Nanobody variants against a Cyanobacteriota plasmid stabilization system protein

Target sequence: MSQYIISQPASRDLQDILNYFAVENVNASERFLQSFNKKCQQLVSFPNMGRQYDNLRLGLRGLPLDGYIILYQVGKDRIEIVRVVSGKRNLETLFANPEEE

Starting nanobody (VHH), numbered sequentially along the chain: QVQLVESGGGLVQAGGSLRLSCAASGFTFSIPAMAWFRRAPGKEREFVAAIRWDDGSTFYTDSVKGRFTISRDHAKNTVSLQMNSLRPEDTAVYYCAALVLNTEVTTAEQYLYWGQGTRVTVSA

Modelled complex:
Amino acid sequence: MSQYIISQPASRDLQDILNYFAVENVNASERFLQSFNKKCQQLVSFPNMGRQYDNLRLGLRGLPLDGYIILYQVGKDRIEIVRVVSGKRNLETLFANPEEE
Amino acid sequence: QVQLVESGGGLVQAGGSLRLSCAASGFTFSIPAMAWFRRAPGKEREFVAAIRWDDGSTFYTDSVKGRFTISRDHAKNTVSLQMNSLRPEDTAVYYCAALVLNTEVTTAEQYLYWGQGTRVTVSA
Repeated sequence: MSQYIISQPASRDLQDILNYFAVENVNASERFLQSFNKKCQQLVSFPNMGRQYDNLRLGLRGLPLDGYIILYQVGKDRIEIVRVVSGKRNLETLFANPEEE
Repeated sequence: QVQLVESGGGLVQAGGSLRLSCAASGFTFSIPAMAWFRRAPGKEREFVAAIRWDDGSTFYTDSVKGRFTISRDHAKNTVSLQMNSLRPEDTAVYYCAALVLNTEVTTAEQYLYWGQGTRVTVSA
């Protein structure tokens, strides 16, 4: 019943991260991806486990992973991974384009 | 680095056959599944077939069952799509894709890596 999906922006984020790790360490990308998948399964079981980031977008939550933050929203029947970003990044710039702009 | 390269597309008469191949290279992590999607002019991408890499389980959209067969070759890191009894409605650009998350195999938006596509045209 409950499951998760990845958004197009988050898909690109993840692709960039995996490419970065593949250059740094051939095993690091595998380890990161396995950890990412495990965290996403935990989110399915515990949707509200992540920190609230309502100041960035109403209903947004974040879960740390290896120096990154998995930003997600809890939907009716599923979790949507919205972005995957470095924990050192200024998160406000990611959502500087509100509905009207 | 990561590449998916399709080959085997072309022009074929209805009732004919084509075999598409997809070579995957540059992956430093396991790929749970690979799939073929297609896009006809003016339409959205639609799922065609997928195969899970570990156990070889296969999935097909209803319109291709019995006509198309997806297969894998671990030694060559390739996936293939044998297309038999082709129909004009099979005309599309066929894309190879790799799934890296534990999400549904039939949803295009869940695939992170895509090839450039190979055109298949089936004439009446």

All structures and binding effects here are computed, not measured.

If the starting binder is changed by V100W, it is predicted to bind far less strongly. V100, in CDR3, rests against target L33 while its backbone hydrogen-bonds to target N37. With tryptophan, no reliable complex emerges, perhaps because the rigid indole cannot fit beside the target helix. The starting design remains the parent, the best design so far on which each variant is built.

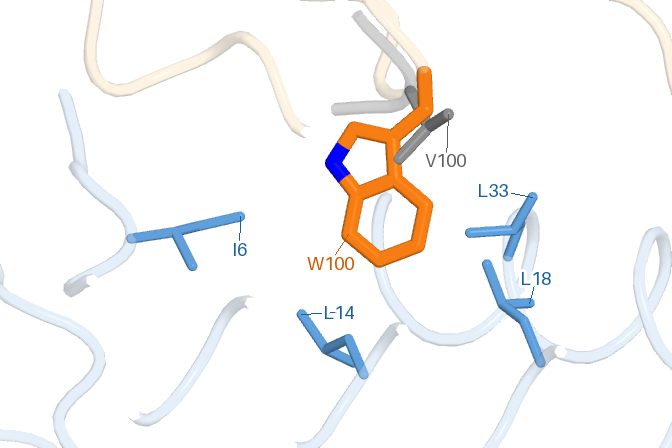
V100W near target I6, L14, L18 and L33, with the old side chain gray, the new one orange and target residues blue. Throughout, dashed lines are the polar contacts of just the one model drawn; the text counts only contacts that most of the models share.

F29Y versus the parent: weaker predicted binding. In CDR1, F29 lies against target L18, S29, E30 and L33. Tyrosine keeps all but S29, while neighboring binder T28 loses its contact with target A22 and its backbone hydrogen bond to target S29. The added hydroxyl may shift the loop in this parent, so F29 stays.

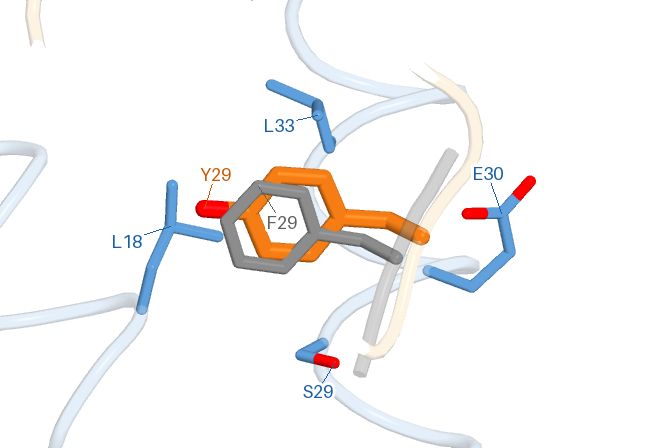
F29Y with target L18, S29, E30 and L33.

With N102M+Q110Y+Y113L, the binder is expected to bind much less avidly. In the parent's CDR3, the N102 backbone hydrogen-bonds to target Y4 and N37, Q110 touches target I5 and I6 and bonds to the I6 backbone, and Y113 meets target Q15. The variant cannot be placed with confidence. Losing the glutamine amide is a plausible cause, but the effects of these changes cannot be separated. None is kept.

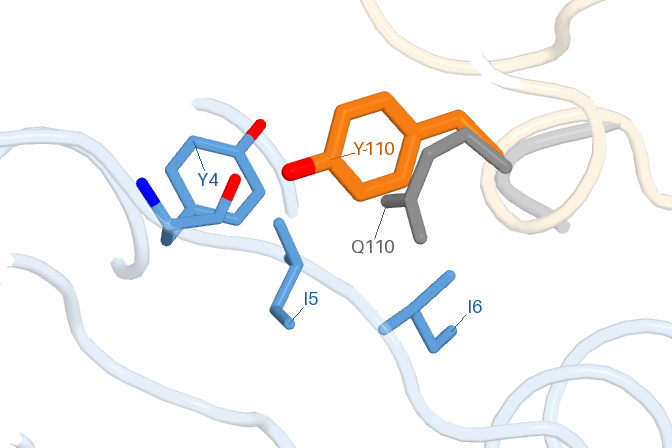
Q110Y with target Y4, I5 and I6, the variant overlaid on the parent's pose.

If the binder takes P32K, it is predicted to bind more strongly. Neither proline nor lysine at this CDR1 position touches the target steadily. The differences appear in CDR3: N102 gains packing against target N37 and a backbone hydrogen bond to target Q41, Q110 gains a bond to the target Y4 backbone, and L101 loses target L14. Replacing the constrained proline may let the loops settle differently, an indirect effect the contacts cannot confirm. This variant becomes the parent.

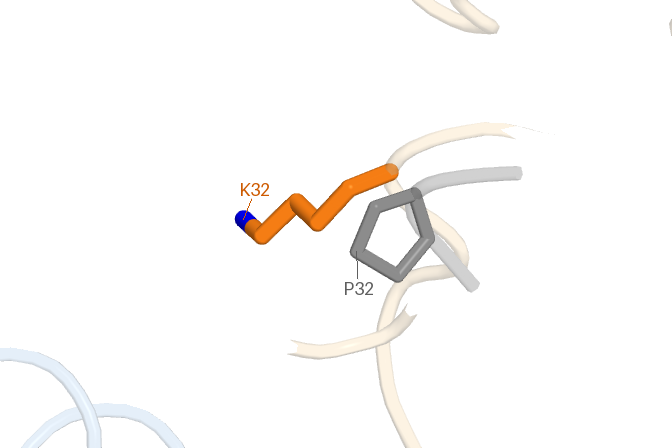
P32K, with no target residue near enough to draw.

L112Y versus the parent: far weaker modelled binding. L112, in CDR3, sits against S11 and L14 of a target helix, with a backbone hydrogen bond to target Q15. The tyrosine variant has no dependable binding geometry, suggesting that a longer, polar-tipped ring fits this site poorly. Leucine is retained.

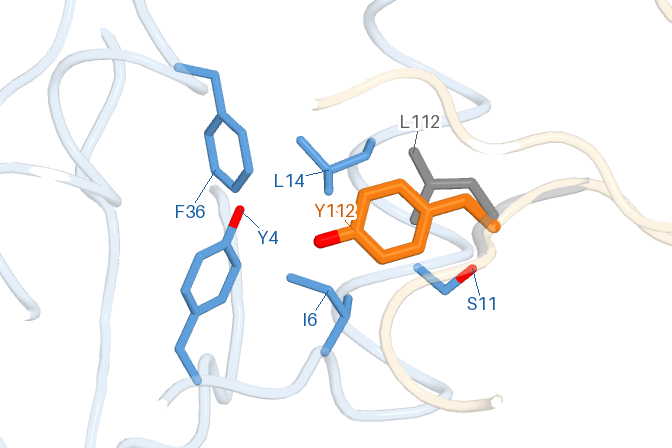
L112Y superimposed on the parent's pose, with target Y4, I6, S11, L14 and F36.

With E104L, the binder is expected to hold the target far less tightly. E104, in CDR3, only grazes target M1, yet the leucine variant yields no convincing complex. So faint a contact does not explain the loss, though glutamate might help maintain the loop's shape or charge balance. The change is dropped.

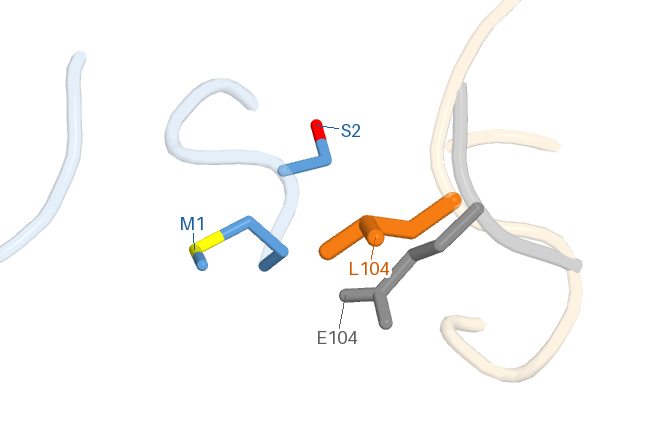
E104L on the parent's pose, beside target M1 and S2.

If Q110W is introduced, predicted binding becomes much weaker. In this parent, Q110 hydrogen-bonds to the backbone of target Y4, on a strand. Tryptophan replaces a slim, flexible amide with a bulky ring that probably cannot make the same bond, and the binder's placement becomes uncertain. The parent stands.

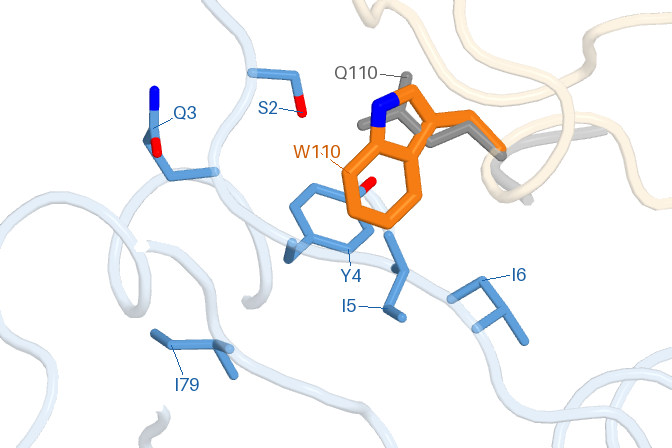
Q110W overlaid on the parent's pose, with target S2, Q3, Y4, I5, I6 and I79.

L101I versus the parent: weaker computed binding. L101, in CDR3, nestles against the hydrophobic target residues I6 and F36. Isoleucine keeps these and adds target Y4, but binder T103 loses its own packing on Y4, and binder N102 loses its backbone bond to target Q41. Branching closer to the backbone may displace the neighboring residues. Leucine stays.

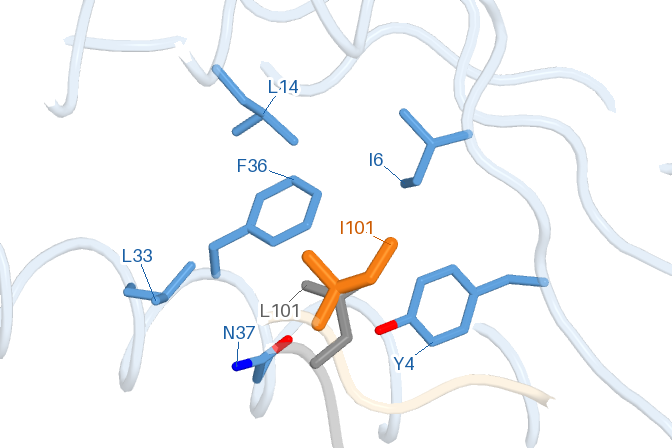
L101I among target Y4, I6, L14, L33, F36 and N37.

With Q110I, the binder is predicted to bind far less avidly. An isoleucine side chain cannot reproduce glutamine's hydrogen bond to the target Y4 backbone, and no reliable complex results. Since both a large aromatic and a smaller aliphatic residue fail here, the polar amide seems to matter beyond size alone. Q110 is kept.

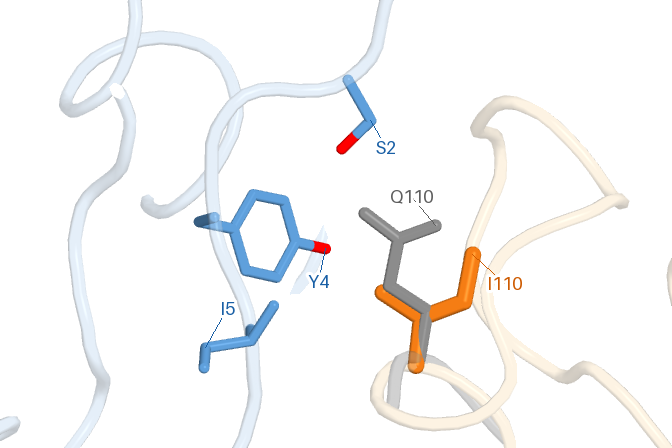
Q110I placed on the parent's pose, with target S2, Y4 and I5.

If the binder is changed by T103S, it is expected to bind about as strongly. T103, in CDR3, leans on target Y4. Serine, lacking the methyl group, only brushes that residue, and binder N102 loses its backbone bond to target Q41. Neither interaction appears essential, which also makes their loss an incomplete explanation for L101I. The parent is unchanged.

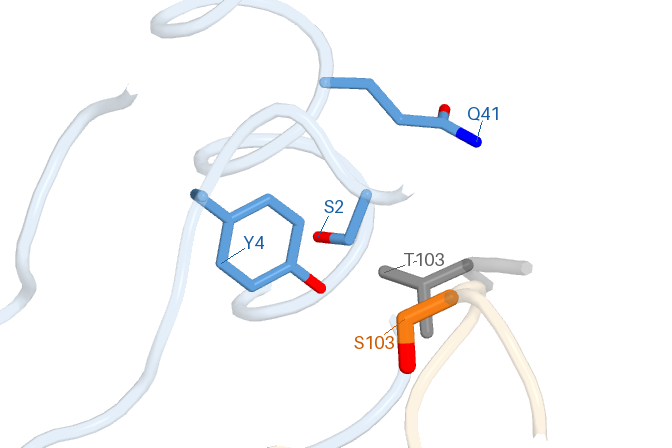
T103S with target S2, Y4 and Q41.

E109L versus the parent: weaker predicted binding. At this CDR3 position, glutamate and leucine alike make only marginal contact with target I6, so the contacts leave the result unexplained. A hydrophobic side chain may be unfavorable where it finds little to bury against. The change is not carried forward.

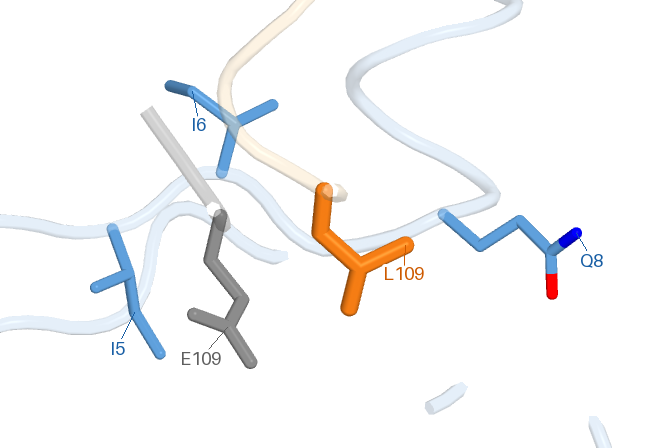
E109L with target I5, I6 and Q8.

With T103Q, the binder is predicted to bind much as before. Glutamine preserves the packing on target Y4 and adds a hydrogen bond to its backbone, while binder N102 again loses its bond to target Q41. The gain and loss may offset each other, or both may matter little. T103 stays.

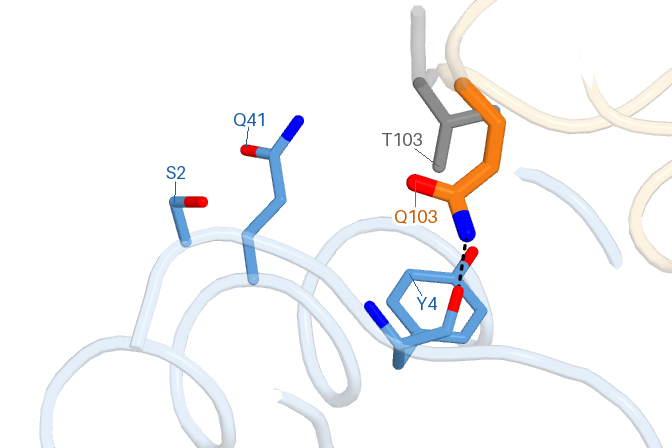
T103Q beside target S2, Y4 and Q41.

If the binder takes L101D+T103V+E104D, it is expected to bind far less strongly. In the parent, these residues respectively contact target I6 and F36, rest on target Y4, and skim target M1. The variant finds no well-defined position on the target. Putting a charged aspartate against a hydrophobic patch is a likely cost, although the other changes may contribute. All are discarded.

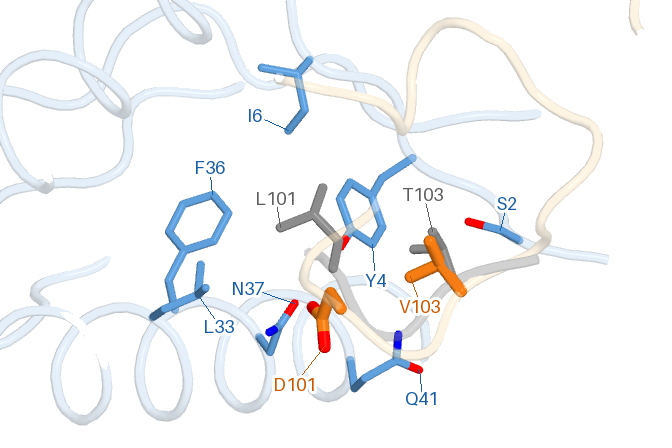
L101D and T103V overlaid on the parent's pose, with target residues including Y4, I6, L33 and F36.

F29Y versus the parent, which now carries K32: stronger predicted binding. The ring keeps target E30 and L33 but leaves target L18 and S29. Binder T28 loses its hydrogen bonds to target S29, and binder S30 loses its backbone bond to target E30. Meanwhile, binder E109 gains packing on target S7 and Q8 and a backbone bond to target S11. The binder seems to trade CDR1 contacts for a closer CDR3 fit. The same change was unfavorable with P32, so its effect depends on that nearby position. This variant becomes the parent.

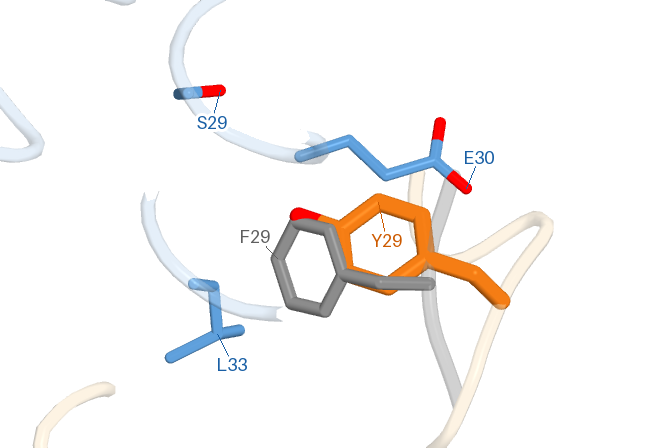
F29Y with target S29, E30 and L33, the earlier binder overlaid on the variant's pose.

With Y29R+V100M+E109H, the binder is expected to bind more avidly. R29 gives up tyrosine's contacts with target E30 and L33 and has no steady partner, but binder F27 takes over that surface, and framework Q1 reaches target A22. M100 preserves valine's packing on target L33 and backbone bond to target N37; its flexibility may let it fit where tryptophan did not. H109 keeps glutamate's contacts with target S7, Q8 and S11 and adds a hydrogen bond to the target I6 backbone. No single change can be given the credit, and all three pass into the new parent.

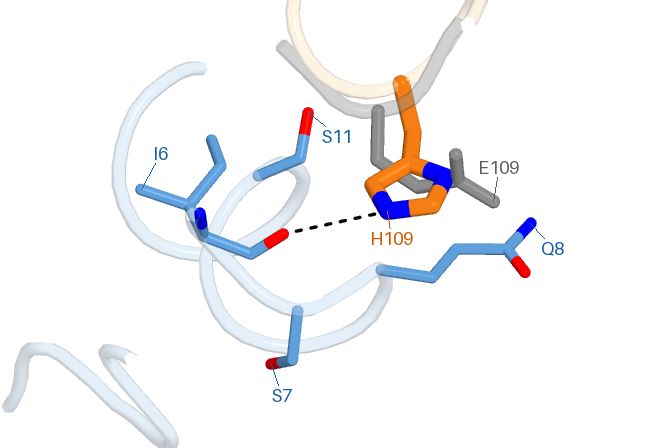
E109H with target I6, S7, Q8 and S11.

If M100E is introduced, modelled binding becomes far weaker. Glutamate still touches target L33 and keeps the backbone bond to target N37, but it puts a charge against a hydrophobic side chain, probably at a high cost in lost hydration. Binder F27 also shifts from target L33 to V26, and binder Y113 loses target L18. Methionine is retained.

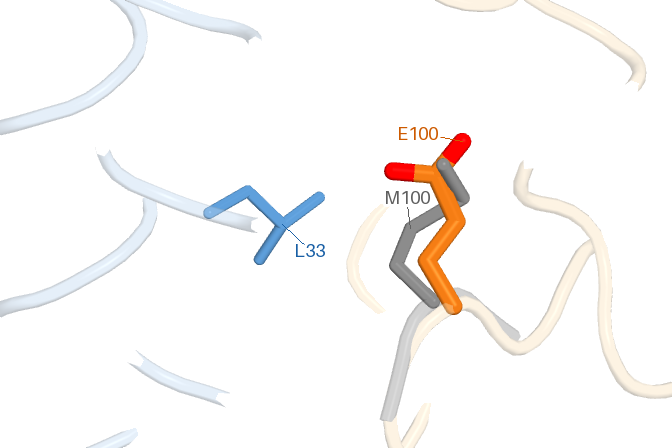
M100E beside target L33.

S30V+L101Y+Y113H versus the parent: far weaker predicted binding. In CDR1, S30 only skims target E30 and Q34, whereas valine packs against target E30 and L33. Y101 adds target L14 and L33 to leucine's contacts with I6 and F36, while H113 loses tyrosine's hold on target L18. Elsewhere, binder R29 gains target E30, binder H109 bonds to the target Q8 backbone, and binder F27 moves from target L33 to V26. Binder Q1 and T103 lose target A22 and I5, respectively. Crowding at position 101 or uncovering target L18 may outweigh the new contacts, but neither is tested alone. The parent stands.

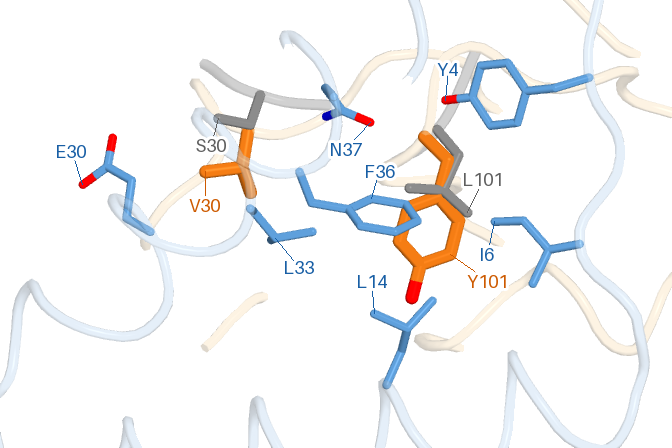
L101Y and S30V with target Y4, I6, L14, E30, L33, F36 and N37.

The best design is F29R+P32K+V100M+E109H relative to the start. It is predicted to bind far more strongly than the starting nanobody, and its interface is modelled with confidence.

Final sequence: QVQLVESGGGLVQAGGSLRLSCAASGFTRSIKAMAWFRRAPGKEREFVAAIRWDDGSTFYTDSVKGRFTISRDHAKNTVSLQMNSLRPEDTAVYYCAALMLNTEVTTAHQYLYWGQGTRVTVSA

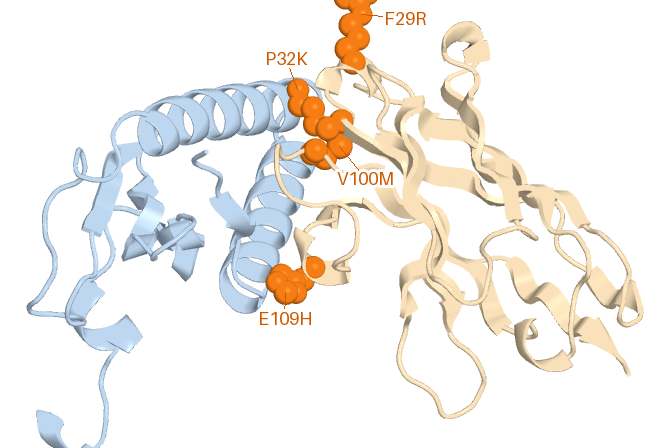
The whole final complex, with the target pale blue, the binder pale orange and side chains that differ from the start as orange spheres.

For this target, the predictions favor a CDR3 that covers the hydrophobic faces of the helices and hydrogen-bonds along the neighboring strand. The packing calls for nonpolar, aliphatic side chains: methionine or valine at binder position 100 against target L33, leucine at 101 against target I6 and F36, and leucine at 112 against target L14, Q15 and L18. Aromatic binder residues extend this cover, Y113 on target L18 and F27 on target S29, E30 and L33, though neither is varied alone.

Along the strand, the predictions favor polar residues: glutamine at binder position 110 and, as part of a combined change, histidine at 109, both bonding to the target I6 backbone, while the binder's N102 backbone bonds to target Y4. Binder position 103 accepts threonine, serine or glutamine. In CDR1, lysine is preferred to proline at 32 despite having no steady target contact, and the preference at 29 depends on its surroundings. The predictions disfavor bulky rings at 100, 110 and 112, a negative charge at 100, isoleucine at 101 or 110, and leucine in place of glutamate at 104 or 109.